Reshaping a nanobody against a DsrE family protein

The target is a DsrE family protein from Imperialibacter, possibly a single domain of it. The binding site spans one face of a helix and the loops nearby.

Target sequence: MEHRIVIQVEHYGSGLTARLADMQADLGAANIEVVLHGEAVRALIGDVQLPLVNSIIACQRALRSQQIDPEQLPAGVQVVPSGLAQIVRRQTEGWAYLKL

Starting nanobody, the binder: QVQLQESGGGLVEAGGSLRLSCLGSGLTSDIFMRGWFRQAPGKEREFVASIYLKKGSTNYADSVKGRFTISRDNAKNTVYLQMSSLKPEDTAVYYCAGQLRSGATVWGQGTQVTVSS

Residues are numbered sequentially along each chain, not by an antibody scheme. All structures and binding verdicts here come from computed predictions, not measurements.

At the start, the binder's F32 and R101 face the target helix, which runs through A21, D22, Q24, A25 and D26. The binder's M33, F37, Q99 and W107 surround target L52, while its F47 and N59 meet target N54. Each round alters the working design, the best so far, and is compared with it.

1. What happens when the binder's CDR3 loop changes from G to N at position 103 and A to N at position 104? The variant is expected to be a weaker binder. G103 lightly brushes target T17, A18, A21 and Q49, and A104 grazes Q49. The asparagines may crowd this approach, but the variant cannot be placed reliably, so its contacts are unknown.

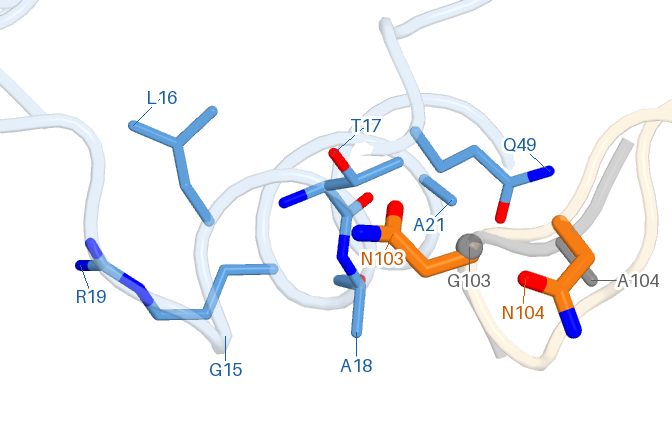
G to N at position 103 and A to N at position 104, overlaid on the earlier pose near target T17, A18, A21 and Q49, with old side chains gray, new ones orange and target residues blue. Dashes in these pictures mark polar contacts in a single prediction; some don't hold up in repeat predictions, and the text doesn't count them.

2. How do M to I at position 33 and R to N at position 101 fare? They are expected to reduce affinity sharply. M33, in CDR1, rests against target L52, and R101, in CDR3, forms salt bridges with target D22 and D26. Isoleucine changes the hydrophobic shape and asparagine removes the charge. Either could matter, and no dependable pose settles it.

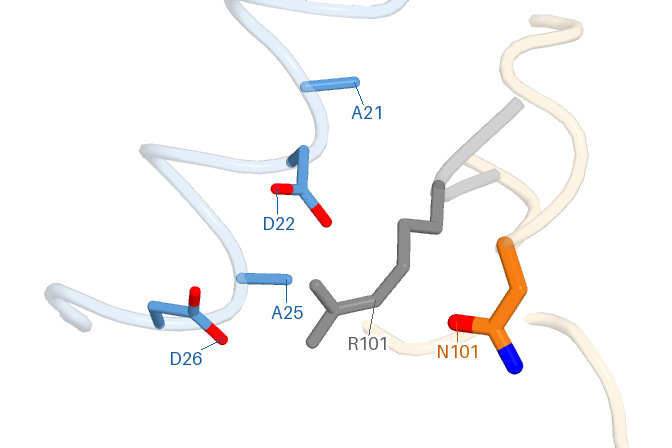
R to N at position 101, overlaid on the earlier pose beside target D22 and D26.

3. What about F to T at position 32 with G to Y at position 103? A much weaker binder is expected. The F32 ring in CDR1 covers target A21, Q24 and A25. Threonine offers less surface, while tyrosine adds bulk near the same helix, though the variant's position is too uncertain to test either explanation.

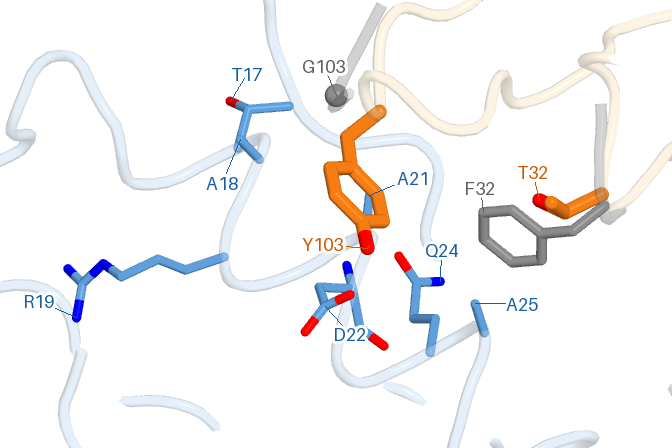
F to T at position 32 and G to Y at position 103, overlaid on the earlier pose along target T17 to A25.

4. What does G to S at position 98 do alone? It is expected to reduce affinity greatly. G98, at the base of CDR3, makes no lasting target contact, and the variant has no trustworthy pose. Contacts do not explain the loss; perhaps the loop needs glycine's small size or backbone freedom.

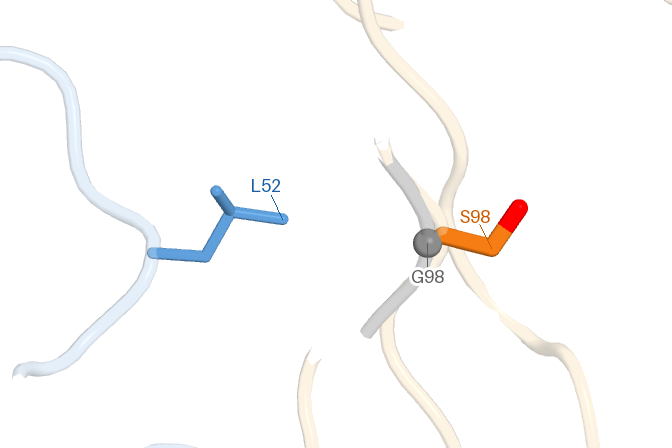
G to S at position 98, overlaid on the earlier pose near target L52.

5. And F to H at position 32? This is expected to be a weaker binder. Histidine keeps a ring but is more polar, which may suit target A21 and A25 less well than phenylalanine does. With the new pose uncertain, that remains an inference.

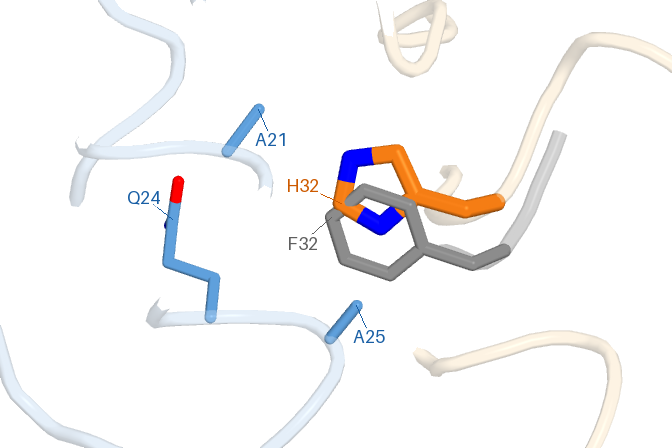
F to H at position 32, with target A21, Q24 and A25.

6. What comes of G to D at position 98 with R to S at position 101? The pair is expected to reduce affinity steeply, and its placement is unreliable. Serine cannot reproduce R101's salt bridges to target D22 and D26. Yet replacing G98 is costly by itself in round 4, so the lost charge need not be the cause.

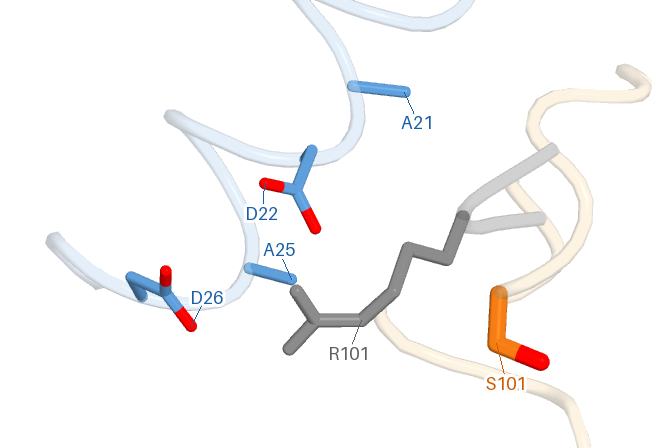
R to S at position 101, overlaid on the earlier pose beside target D22 and D26.

7. How does the binder take S to R at position 57 and S to L at position 102? It is expected to be a far weaker binder. S57, in CDR2, sits against target A29, and S102, in CDR3, skims target A18. Larger side chains may not fit there, but no clear pose emerges to show a clash.

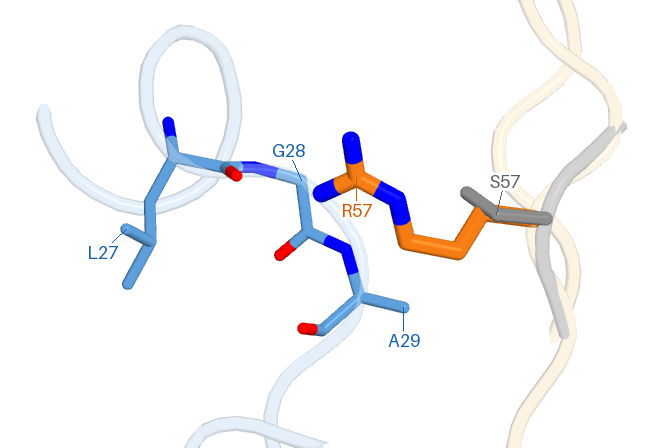
S to R at position 57, overlaid on the earlier pose near target L27, G28 and A29.

8. What follows from F to V at position 32 with R to Y at position 101? Affinity is expected to stay about the same, and the working design is retained. V32 still touches target Q24 and A25 but loses A21, while Y101 gives up the salt bridges and leans on target A25. New hydrogen bonds may compensate: binder K55 and S57 reach the backbone of target D26 and A29, respectively, and the binder's G103 backbone reaches target T17.

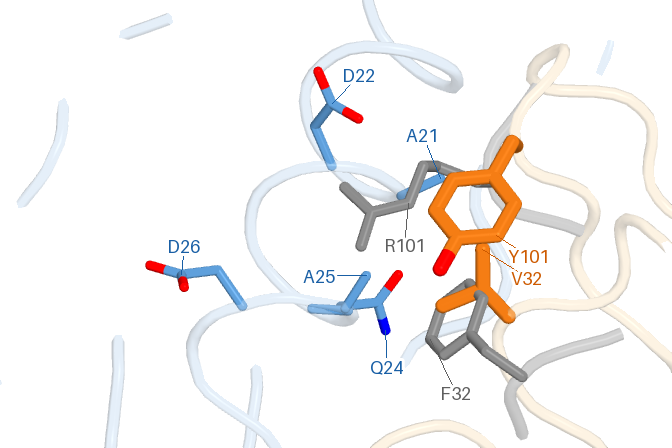
F to V at position 32 and R to Y at position 101, with target A21, D22, Q24, A25 and D26.

9. What about N to L at position 59 and G to W at position 103? These are expected to reduce affinity severely. N59, in CDR2, hydrogen bonds to target N54, which leucine's side chain cannot do. Tryptophan may also crowd target T17, A18 and A21, though the resulting arrangement is unresolved.

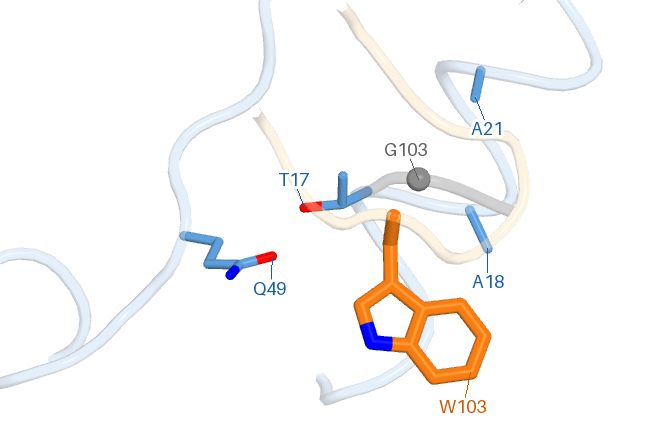
G to W at position 103, with target T17, A18, A21 and Q49.

10. Where do F to M at position 32 and S to F at position 57 lead? The result is expected to be a much weaker binder, with no reliable placement. A flexible chain replaces the flat ring over target A21, Q24 and A25, and a ring replaces the small serine beside target A29. Either could upset the fit.

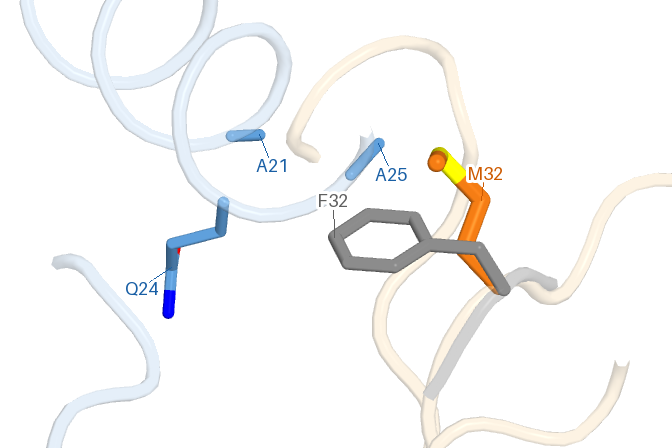
F to M at position 32, overlaid on the earlier pose beside target A21, Q24 and A25.

11. And F to W at position 32 with T to S at position 105? They are expected to reduce affinity. Tryptophan enlarges the ring facing the target helix, while serine removes a methyl group from a CDR3 residue that only grazes target Q49 and L52. The uncertain pose leaves their roles open.

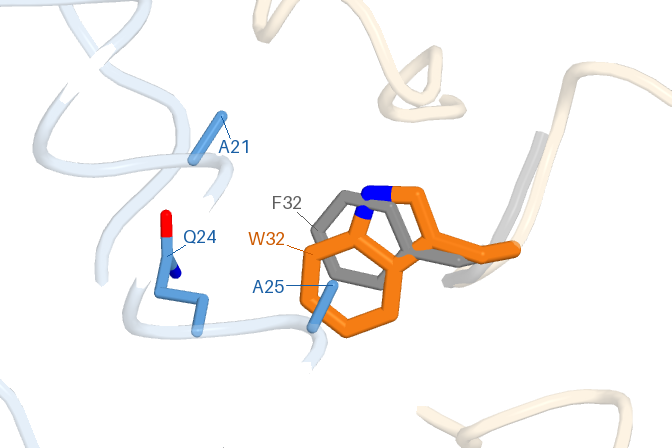
F to W at position 32, overlaid on the earlier pose beside target A21, Q24 and A25.

12. What do I to L at position 31 and T to V at position 105 bring? This is expected to be a stronger binder, and it becomes the working design. Position 31 has no steady target contact either way. Valine swaps threonine's hydroxyl for a methyl and settles against target Q49 and L52, a plausible but unisolated source of the gain. Binder K65 also gains a salt bridge to target E2, while R101 loses its close packing with target D22.

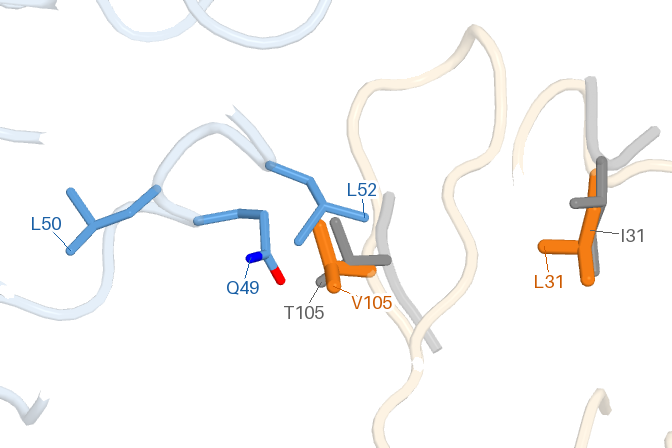
I to L at position 31 and T to V at position 105, with target Q49, L50 and L52.

13. What happens with Y to N at position 52 and V to T at position 105? Little change in affinity is expected, so the working design stands. The pose shifts. Binder Y52, in CDR2, contacts target Q24, G28 and A29 and hydrogen bonds to the G28 backbone, whereas asparagine only brushes A21 and A25. T105 now lies against target L50 and bonds to the backbone of V48 and L50. Binder F32 slides to target T17 and A18, and M33 leaves L52 for A21, so new contacts seem to offset lost ones.

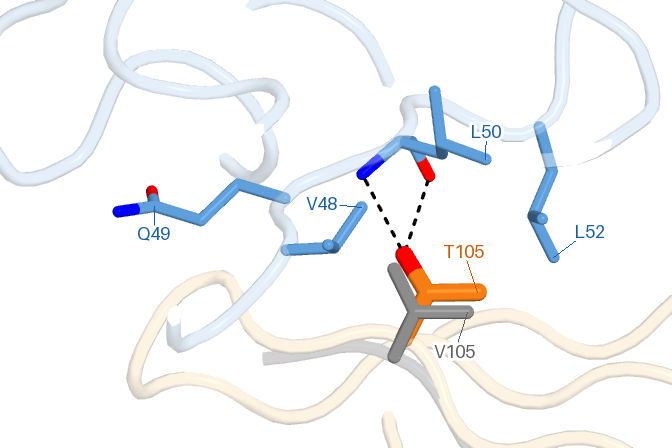
V to T at position 105, with the old binder overlaid on the new pose beside target V48, Q49, L50 and L52.

14. How about T to V at position 28 with Q to E at position 99? The changes are expected to reduce affinity. Position 28 stays out of steady contact, and E99 touches target A21 and L52 just as Q99 does. The contacts offer no explanation, although a charge beside these nonpolar residues could be costly.

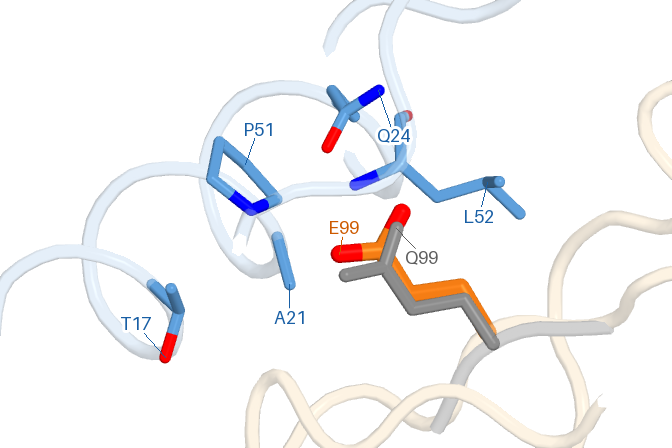
Q to E at position 99, with target T17, A21, Q24, P51 and L52.

15. What results from F to Q at position 32 and N to L at position 59? A far weaker binder is expected. Q32 trades the ring's broad helix contact for a hydrogen bond to the target A21 backbone. L59 touches target E2, A30 and N31 but forfeits N59's hydrogen bonds to E2 and N54. Both exchanges may be poor ones.

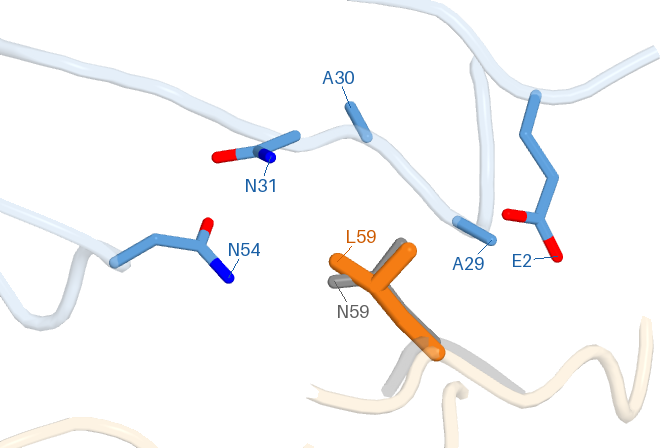
N to L at position 59, with target E2, A29, A30, N31 and N54.

16. What do D to R at position 30 and K to D at position 55 do? They are expected to enhance affinity, and both enter the working design. Neither the CDR1 nor the CDR2 position holds a steady target contact before or after, and binder Q99 loses contact with target A21. The contacts leave the gain unexplained; rearranged charges might act at a distance.

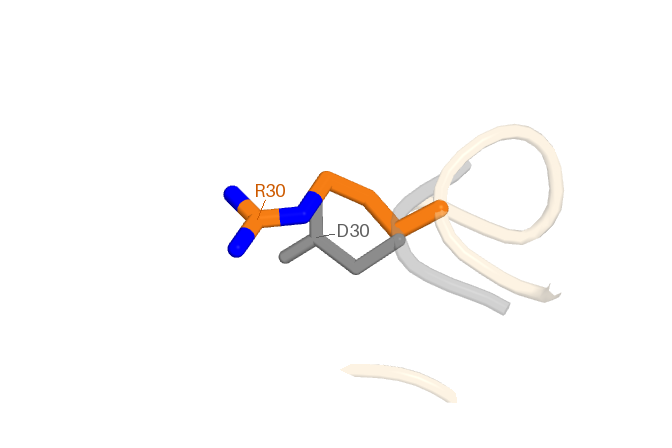
D to R at position 30, with no target residue close enough to draw.

17. And N to Y at position 59 with V to I at position 105? This pair is expected to reduce affinity greatly. Y59 touches target E2, N31 and N54, keeping a hydrogen bond to E2 but exchanging the one to N54 for one to N31. I105 keeps valine's partners, and binder Q99 regains target A21. The lost N54 bond or the extra bulk may outweigh the added contact.

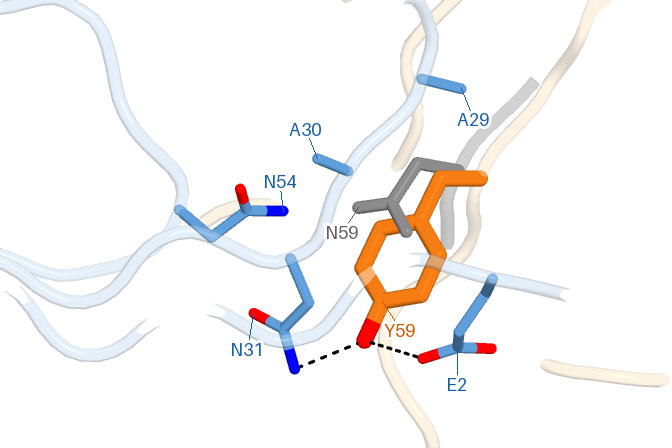
N to Y at position 59, with target E2, A29, A30, N31 and N54.

18. What does A to L at position 104 do alone? It is expected to enhance affinity and is carried forward. Alanine has no steady target contact in the working design, while leucine just reaches target Q49. A little extra nonpolar surface may help, though so light a touch is only a partial explanation.

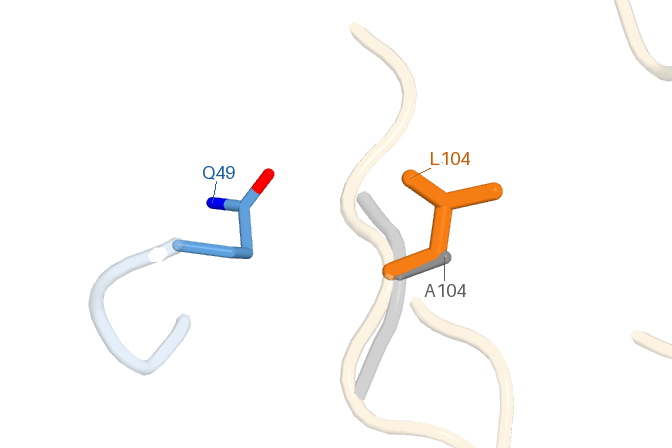
A to L at position 104, with target Q49.

19. What comes of S to F at position 29 and L to S at position 100? The variant is expected to be a stronger binder and becomes the working design. Position 29 has no steady target contact, and position 100 skims target A21 with either side chain. Binder Q99, however, gains hydrogen bonds to target Q24 and the L52 backbone, suggesting that one or both changes reposition it.

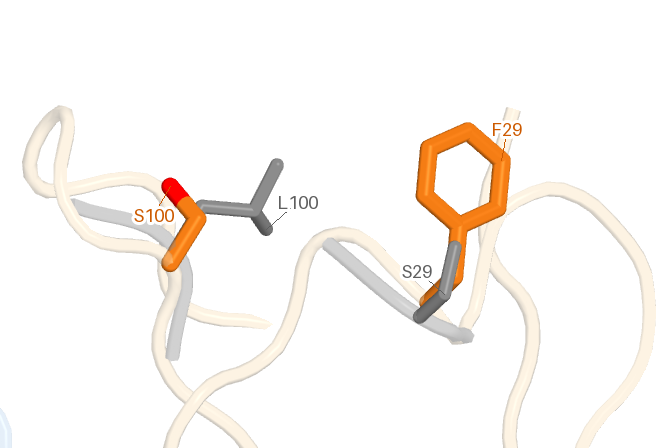
S to F at position 29 and L to S at position 100, with no target residue close enough to draw.

The best design is the one from round 19, carrying F29, R30, L31, D55, S100, L104 and V105. It is expected to be a much stronger binder than the start, and its interface is modelled with confidence.

Final sequence: QVQLQESGGGLVEAGGSLRLSCLGSGLTFRLFMRGWFRQAPGKEREFVASIYLKDGSTNYADSVKGRFTISRDNAKNTVYLQMSSLKPEDTAVYYCAGQSRSGLVVWGQGTQVTVSS

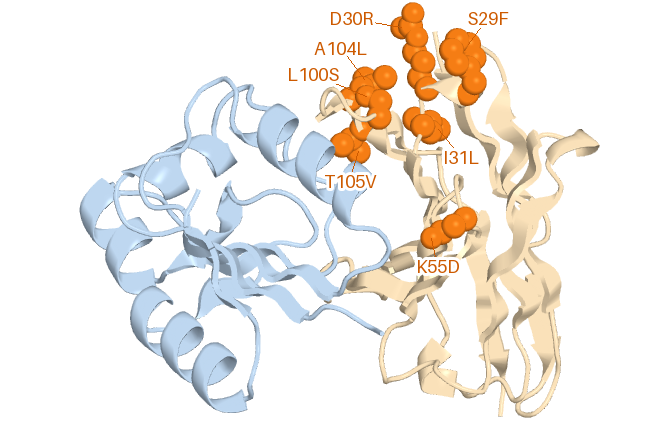
The final complex, with the target pale blue, the binder pale orange and side chains that differ from the start as orange spheres.

The predictions favor a largely hydrophobic enclosure for target L52, built from binder M33, F37, A97, V105 and W107. Neutral Q99 completes it and hydrogen bonds to target Q24 and the L52 backbone. Along the helix, they favor F32 over target A21, Q24 and A25, Y52 against A25 and G28, and positive R101 opposite D22 and D26, although the combinations in rounds 8 and 13 show that alternatives can draw level. Binder F47 and the small, polar N59 suit the area around target N54, while framework E44 and R45 meet target G76 and A75.

The clearest single-change lessons are to keep glycine at binder position 98, avoid histidine at 32 and prefer leucine to alanine at 104. Replacing N59, enlarging S57 or G103, and putting a charge at 99 also look unfavorable, though that evidence comes only from paired changes. Beyond these, the predictions favor keeping the central contacts and adjusting the loop residues around them.